# Mutations at the interface between an antibody Fv and TorS

## The starting design

The starting design is an antibody Fv modelled against a helical surface of the sensor protein TorS from Oceanospirillales. All structures and binding effects described here are inferred by computation, and none is measured.

Target sequence: MEPVDFSVLDEFKELMGDEGEDEVRDLVALYLEDGPVQLEAMRSSLSSGDVETLKRAAHSFKSSCGNIGAIRLQGTCSELEQKAASGELGADCQTLITQAESSFAEVKAALGSYLAS

Starting design: VH: DVQLQESGPSLVKPSQTLSLTCSVTGDDDDFIFSSWIRKFPGNRLEYMGFVTFLGRTHYNPSLKSRISITRDTSKNQYYLDLNSVTTEDTATYYCANGLPAYWGQGTLVTVSA VL: DIVLTQSPATLSVTPGNSVSLSCRASQSISKKLHWYQQKSHESPRLLIKYMSELASGIPSRFSGSGSGTDFTLSINSVETEDFGMYFCQQLYTASLTFGGGTKLEIK

Predicted starting complex, target first:
Amino acid sequence: MEPVDFSVLDEFKELMGDEGEDEVRDLVALYLEDGPVQLEAMRSSLSSGDVETLKRAAHSFKSSCGNIGAIRLQGTCSELEQKAASGELGADCQTLITQAESSFAEVKAALGSYLAS
Amino acid sequence: DVQLQESGPSLVKPSQTLSLTCSVTGDDDDFIFSSWIRKFPGNRLEYMGFVTFLGRTHYNPSLKSRISITRDTSKNQYYLDLNSVTTEDTATYYCANGLPAYWGQGTLVTVSA
Amino acid sequence: DIVLTQSPATLSVTPGNSVSLSCRASQSISKKLHWYQQKSHESPRLLIKYMSELASGIPSRFSGSGSGTDFTLSINSVETEDFGMYFCQQLYTASLTFGGGTKLEIK
């Protein structure tokens, strides 16, 4: 299954008309800037046992993924948010963060190809 | 699960600015578009405009000189300012997301001397 | 502006019968049309996305069809909870507009 559902970006581009290509490029740039920040927040907050920061970072990145169409990564962030909300900060959270980092790399590559086409 | 809630005054005097806040709560902050719509007496709906999560705005041309829609992502809120109101701006105001898929409950604003 | 003209303005129907509501656009809008229901004292509810996609939680007795400029909302076997206002809305341009509405009322 593809790392990004591009119908989300295509619909956004079409609605924005002549500005659509620039709006999509700006959206992607913001997303790619935000991703590393949120992933680092997840990793550091898990290491320190900071439940609230982990939950907030997972929630924020889940939202950003939805805006870009990164549905699989969005799902990973949703699972992580739920585990943080229940206080389950064990090995499962570390696995989910590792999966999110890997999925983000795939999303970044897919977005790069989308913009070049 | 998303909930949108309008807040602000229910009565505004002519020539003043109508200012409303939309507060968004729940598990669905992934909207590209944050919108304001109003319903006039007589059941006519008017799309007022939207702001994107990047802060770009698109306004109904009939309101363009009077309307401002802004957002504060840190508070999960966005705002409507409508300047120089008249009695013809009396309506139920809705905030909405998803162009729109999710609507607030609406707030009646009466413009009267 | 893209003008959406809904007809009829009022449609009276006996529960159990089927109805069709019309929305006509002043130019082709592809399939970029949503349908909403609004009952008295309630917020609008999305029924149909993009001409024909049933929104989540909406009964299958609702359906949408059309072509570029002419759009139809169909309600198969109208139920008593279906009475109220129905609006179409175009998403073809960022200057979004609504139709004037059709009131569905009991005959």

Numbering runs sequentially along each chain and follows no antibody scheme. Binder residues are marked heavy or light, and unmarked residues belong to the target.

The heavy chain supplies most of the initial interface. In CDR-H1, heavy I32 rests against target F12 and N67, heavy F33 against F12 and L15, and heavy D30 against S63. Heavy D27 forms a salt bridge with K62, and heavy D29 a hydrogen bond with H59. In CDR-H2, heavy F53 meets L27 and N67, heavy L54 lies along D26, L27 and L30, heavy R56 pairs with E23 and D26, and heavy H58 covers M16. Heavy L99 in CDR-H3 contacts L15, while light K32 forms a salt bridge with E14.

## The acidic patch and CDR-H1

Modelling of heavy R56Y + light A94N against the target places it level with the starting design, which remains the working design. Heavy Y56 trades both salt bridges for a hydrogen bond to E23 and packing against E23 and D26. Light N94 grazes M16 and E19 as well as L15. The pose shifts, with heavy D29 gaining a salt bridge to K62 and heavy L54 leaving D26 and L27, so gains and losses may cancel.

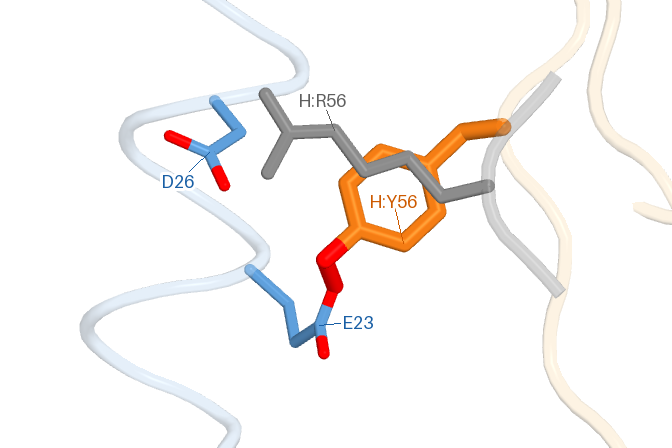
Heavy R56Y beside target E23 and D26, with the old binder laid onto the new pose, the old side chain in gray, the new one in orange and target residues in blue. Throughout, dashed lines are the polar contacts of just the one model drawn; the description keeps to bonds found in a majority of the models.

Predicted affinity following heavy D27E + heavy D29S + heavy R56Y is maintained, and the working design is unchanged. Heavy E27 preserves the salt bridge to K62, whereas heavy S29 loses the hydrogen bond to H59. The tyrosine again lies against E23 and D26, and heavy F53 picks up S64. This acidic patch apparently does not require a positive partner.

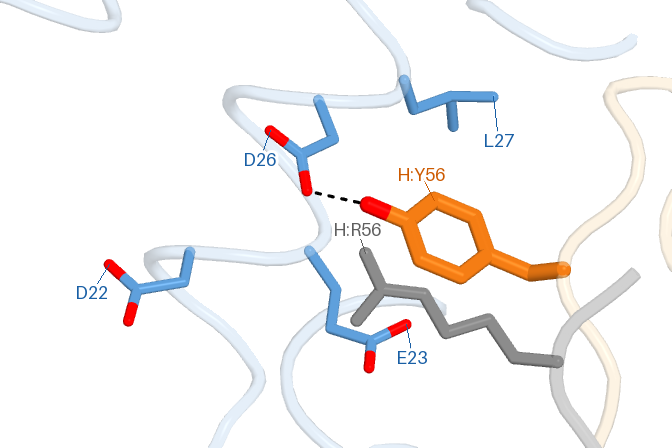
Heavy R56Y with target D22, E23, D26 and L27.

With heavy F31E introduced, computed affinity holds steady, and the mutation is not kept. Phenylalanine and glutamate both merely brush N67, which suggests that this side chain contributes little to the interface.

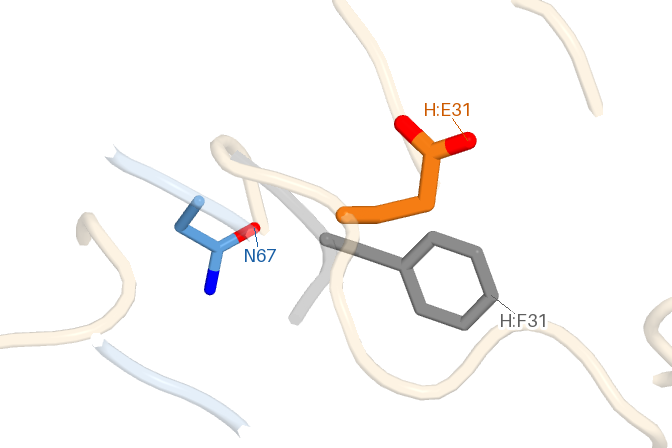
Heavy F31E near target N67.

The prediction for heavy I32M + heavy R56L + light Y92K is improved affinity, and this variant becomes the working design. Heavy M32 keeps the contacts with F12 and N67 through a more flexible side chain. Heavy L56 gives up the salt bridges and sits loosely near F12, E23, D26 and L30, while heavy L54 loses D26. Light K92 comes just within reach of E14 and L15, where tyrosine had no lasting contact. Its charge may suit E14, but the gain cannot be assigned to any one mutation.

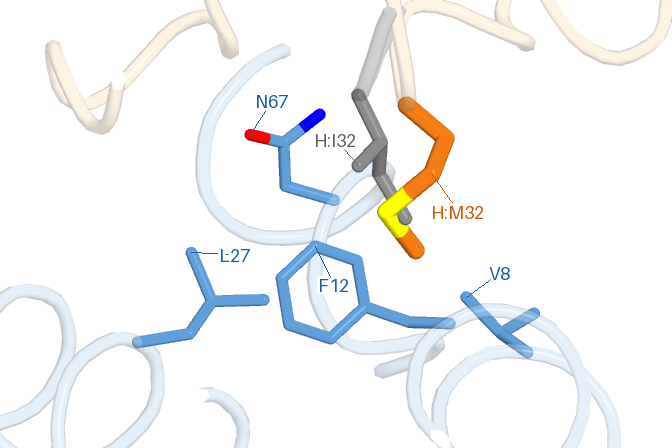
Heavy I32M among target V8, F12, L27 and N67.

## The hydrophobic surface at F12, L15 and M16

Heavy F33L + heavy L56D reduces modelled target engagement relative to the working design and is set aside. Heavy L33 still contacts F12 and L15, although with a smaller side chain. Heavy D56 replaces loose nonpolar contacts with a negative charge close to E23. Repulsion is a plausible cause, and loss of the aromatic ring may add to it.

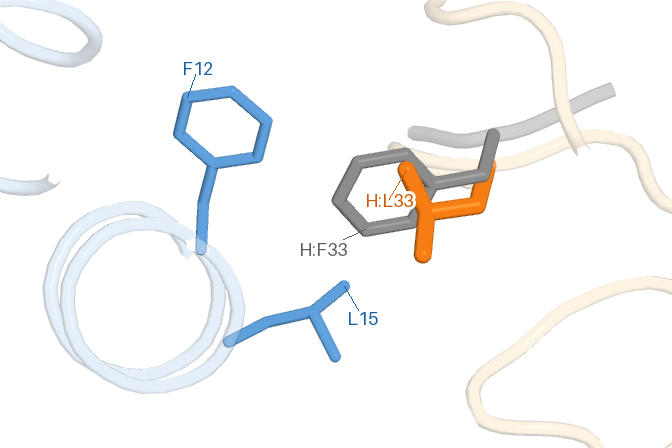
Heavy F33L against target F12 and L15.

Heavy D29G + heavy F50W is predicted to leave binding about the same and is not carried forward. Heavy D29, which now lies against Q74, gives way to a glycine that only skims N67. Tryptophan at heavy position 50 rests on M16 as phenylalanine does, so a larger ring seems to fit without adding much.

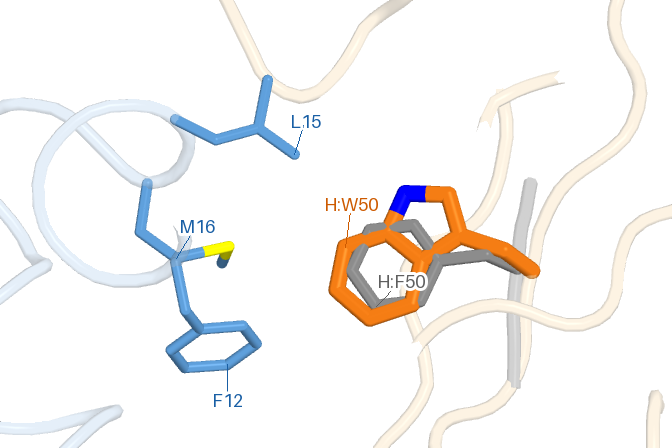
Heavy F50W with target F12, L15 and M16.

Modelling places heavy D29H + heavy F50Y + light T93M far below the working design, and it is dropped. The original residues contact Q74, M16 and, marginally, L15, respectively. The variant yields no reliable pose, so there are no new contacts from which to explain the loss.

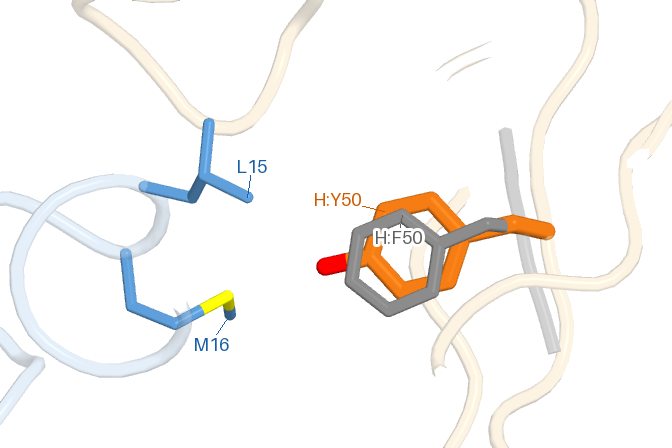
Heavy F50Y shown with target L15 and M16.

Expected affinity increases following heavy T52V, which joins the working design. Threonine sits against F12, whereas valine makes light contact with F12, L27 and N67, so closer packing does not explain the gain. Valine has nearly the same shape but carries a methyl in place of the hydroxyl. It may therefore be easier to bury beside the nonpolar F12 and L27.

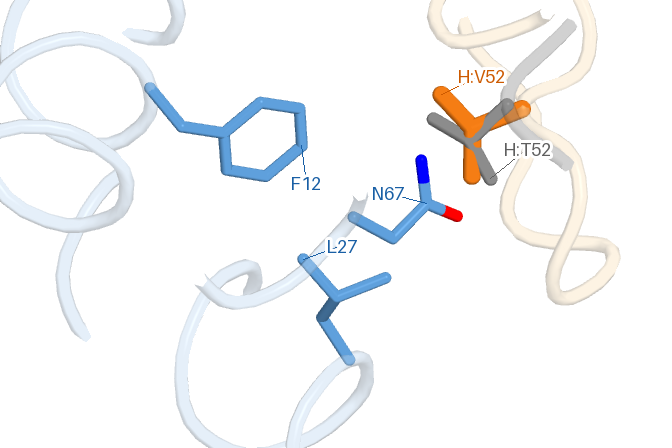
Heavy T52V near target F12, L27 and N67.

## The rim and the contacts around L15 and M16

With heavy F31D + light L91W introduced, predicted affinity rises, and both mutations are adopted. Heavy position 31 has no persistent target contact before or after, and light position 91 only grazes L15 with either side chain. The contacts do not account for the improvement.

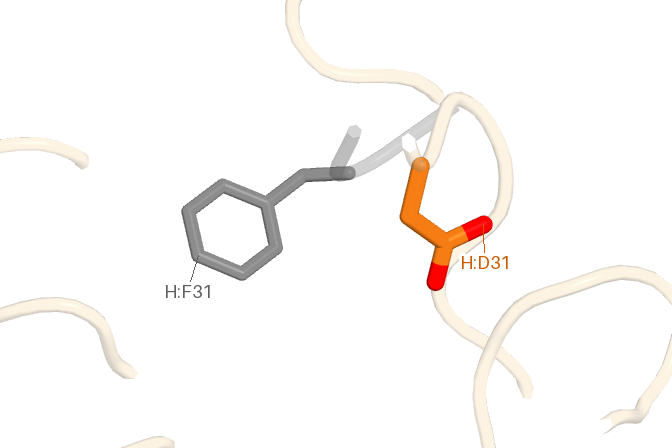
Heavy F31D, with no target residue close enough to be drawn.

For heavy D29S + heavy H58F, computed affinity is retained, and the working design stands. Heavy position 29 now has no stable partner as either aspartate or serine. Heavy F58 covers M16 much as histidine does, and heavy L99 gains packing against L15 without evident benefit.

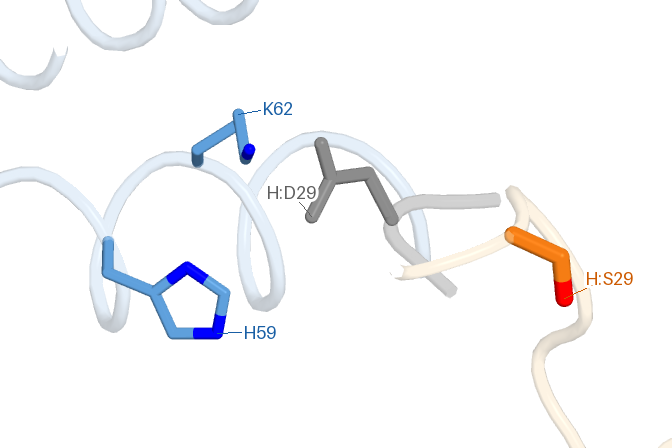
Heavy D29S with target H59 and K62.

Heavy F33Y + heavy F50I + heavy L99V sharply reduces modelled engagement and is discarded. Heavy Y33 stays on F12 and L15, but heavy I50 loses the contacts that phenylalanine makes with L15 and M16, and heavy V99 no longer reaches L15. Heavy F53 also gives up S60, S63 and its backbone hydrogen bond to N67, settling against L27 and N67 instead, while heavy V52 gains F12. Poorer coverage of L15 and M16, together with this rearrangement, probably contributes to the loss.

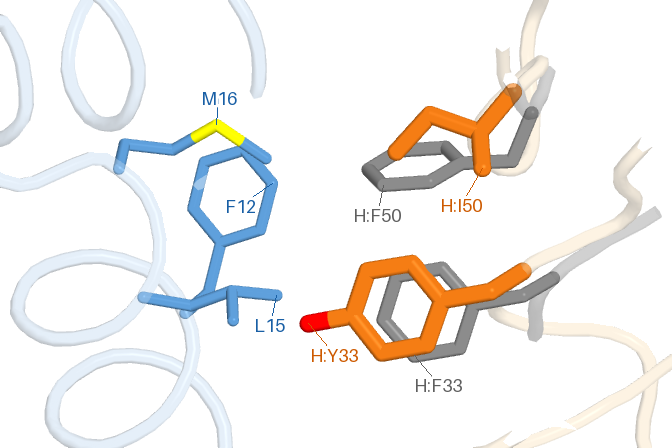
Heavy F33Y and heavy F50I with target F12, L15 and M16.

Heavy H58F + light W91D is predicted to enhance binding and enters the working design. Heavy F58 keeps the M16 contact, light D91 remains at the edge of L15, and light K32 loses its salt bridge to E14. None of this explains the gain. Heavy H58F brings no predicted benefit when paired with heavy D29S, which hints at a role for light D91, although no variant isolates it.

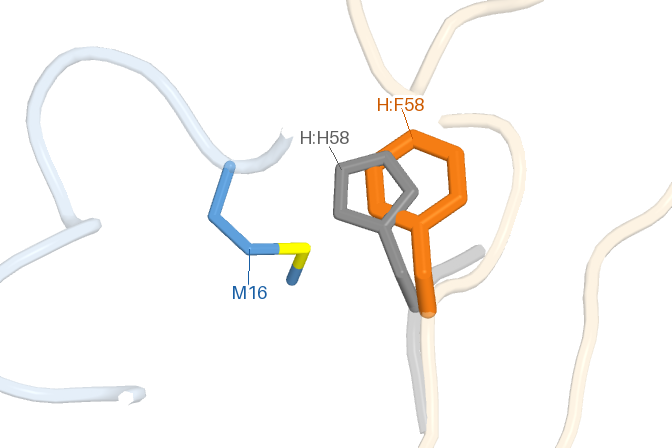
Heavy H58F against target M16.

Modelling places light T93I level with the working design, so the threonine stays. Both side chains make only glancing contact with L15, apparently too little for added hydrophobicity to matter.

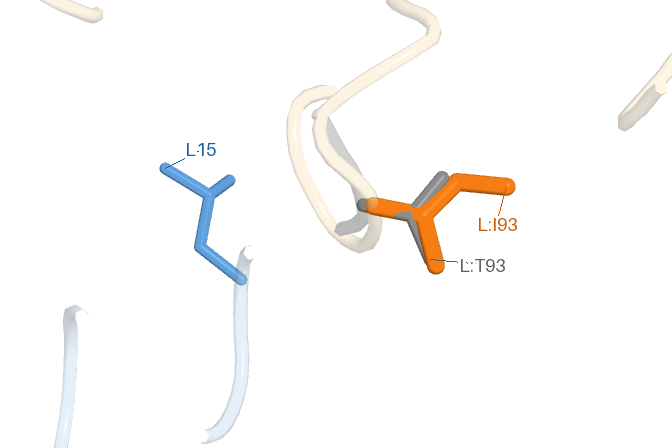
Light T93I near target L15.

## CDR-H2 and the surface around N67

Predicted affinity decreases following heavy D28P + heavy F50Y + heavy F53Y, and the variant is not kept. Heavy P28 removes a negative charge near E81 but also the contact with H59. Heavy Y53 retains the existing contacts with S60, S63 and N67 and adds a hydrogen bond to S60. Heavy Y50, however, only skims F12, L15 and M16, while heavy L56 loses E23 and heavy F58 loses M16. A hydroxyl at heavy position 50 may suit this nonpolar surface poorly, though the other mutations could share responsibility.

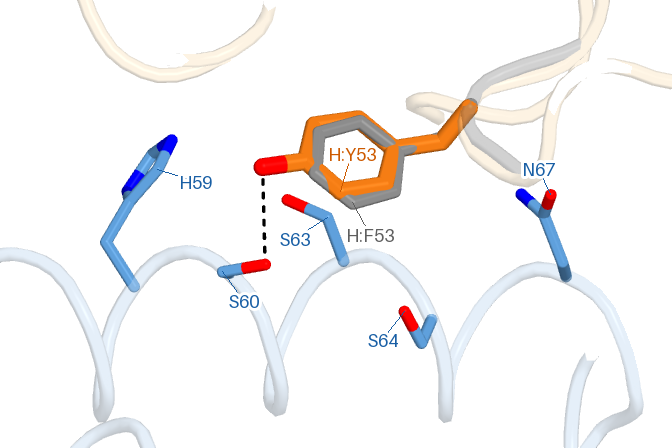
Heavy F53Y with target H59, S60, S63, S64 and N67.

With heavy L54T + light A94L introduced, computed affinity falls steeply, and neither mutation is adopted. In the working design, heavy L54 nestles among L27, L30, Y31, D34, S64 and N67, with a backbone hydrogen bond to N67. Light A94 lies against L15, and their backbones share a hydrogen bond. No dependable pose emerges for the variant, so any explanation is tentative: threonine may underfill the first site, or leucine may crowd the second.

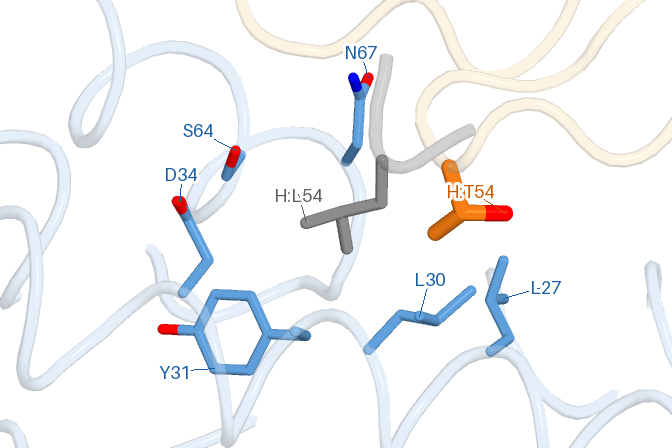
Heavy L54T shown with target L27, L30, Y31, D34, S64 and N67.

## The interface as a whole

The best design carries heavy F31D + I32M + T52V + R56L + H58F and light L91D + Y92K. It is predicted to bind far better than the starting design, and its interface is modelled with confidence.

Final design: VH: DVQLQESGPSLVKPSQTLSLTCSVTGDDDDDMFSSWIRKFPGNRLEYMGFVVFLGLTFYNPSLKSRISITRDTSKNQYYLDLNSVTTEDTATYYCANGLPAYWGQGTLVTVSA VL: DIVLTQSPATLSVTPGNSVSLSCRASQSISKKLHWYQQKSHESPRLLIKYMSELASGIPSRFSGSGSGTDFTLSINSVETEDFGMYFCQQDKTASLTFGGGTKLEIK

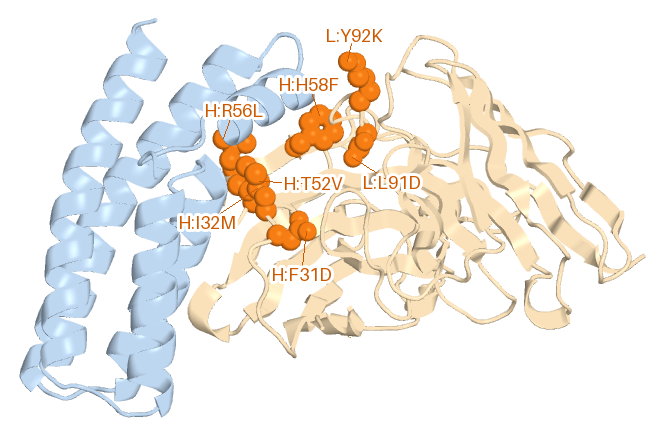
The whole final complex, with the target in pale blue, the binder in pale orange and side chains that differ from the start as orange spheres.

The predictions favor a largely nonpolar heavy-chain surface against TorS. Heavy M32 and the rings of heavy F33, F50 and F58 cover target F12, L15 and M16. Nearby, valine is preferred to threonine at heavy position 52, the only gain traced to a single mutation. Heavy F53 lies on S60 and S63, heavy L54 fills the site around L27, L30 and Y31, and both make backbone hydrogen bonds to N67. Leucine suits heavy position 56, where it reaches F12 and L27 as well as E23 and D26. On the light chain, the favored arrangement has lysine at position 92 paired with target E14 and a small alanine at position 94 close to target L15.

Heavy positions 29 and 31 and light position 91 appear to accept varied chemistry. The changes to avoid all occur in combinations, so each warning is provisional: an acid at heavy position 56 beside E23, isoleucine or tyrosine at heavy position 50, replacement of heavy F33, a smaller polar residue at heavy position 54, and a bulky hydrophobic one at light position 94.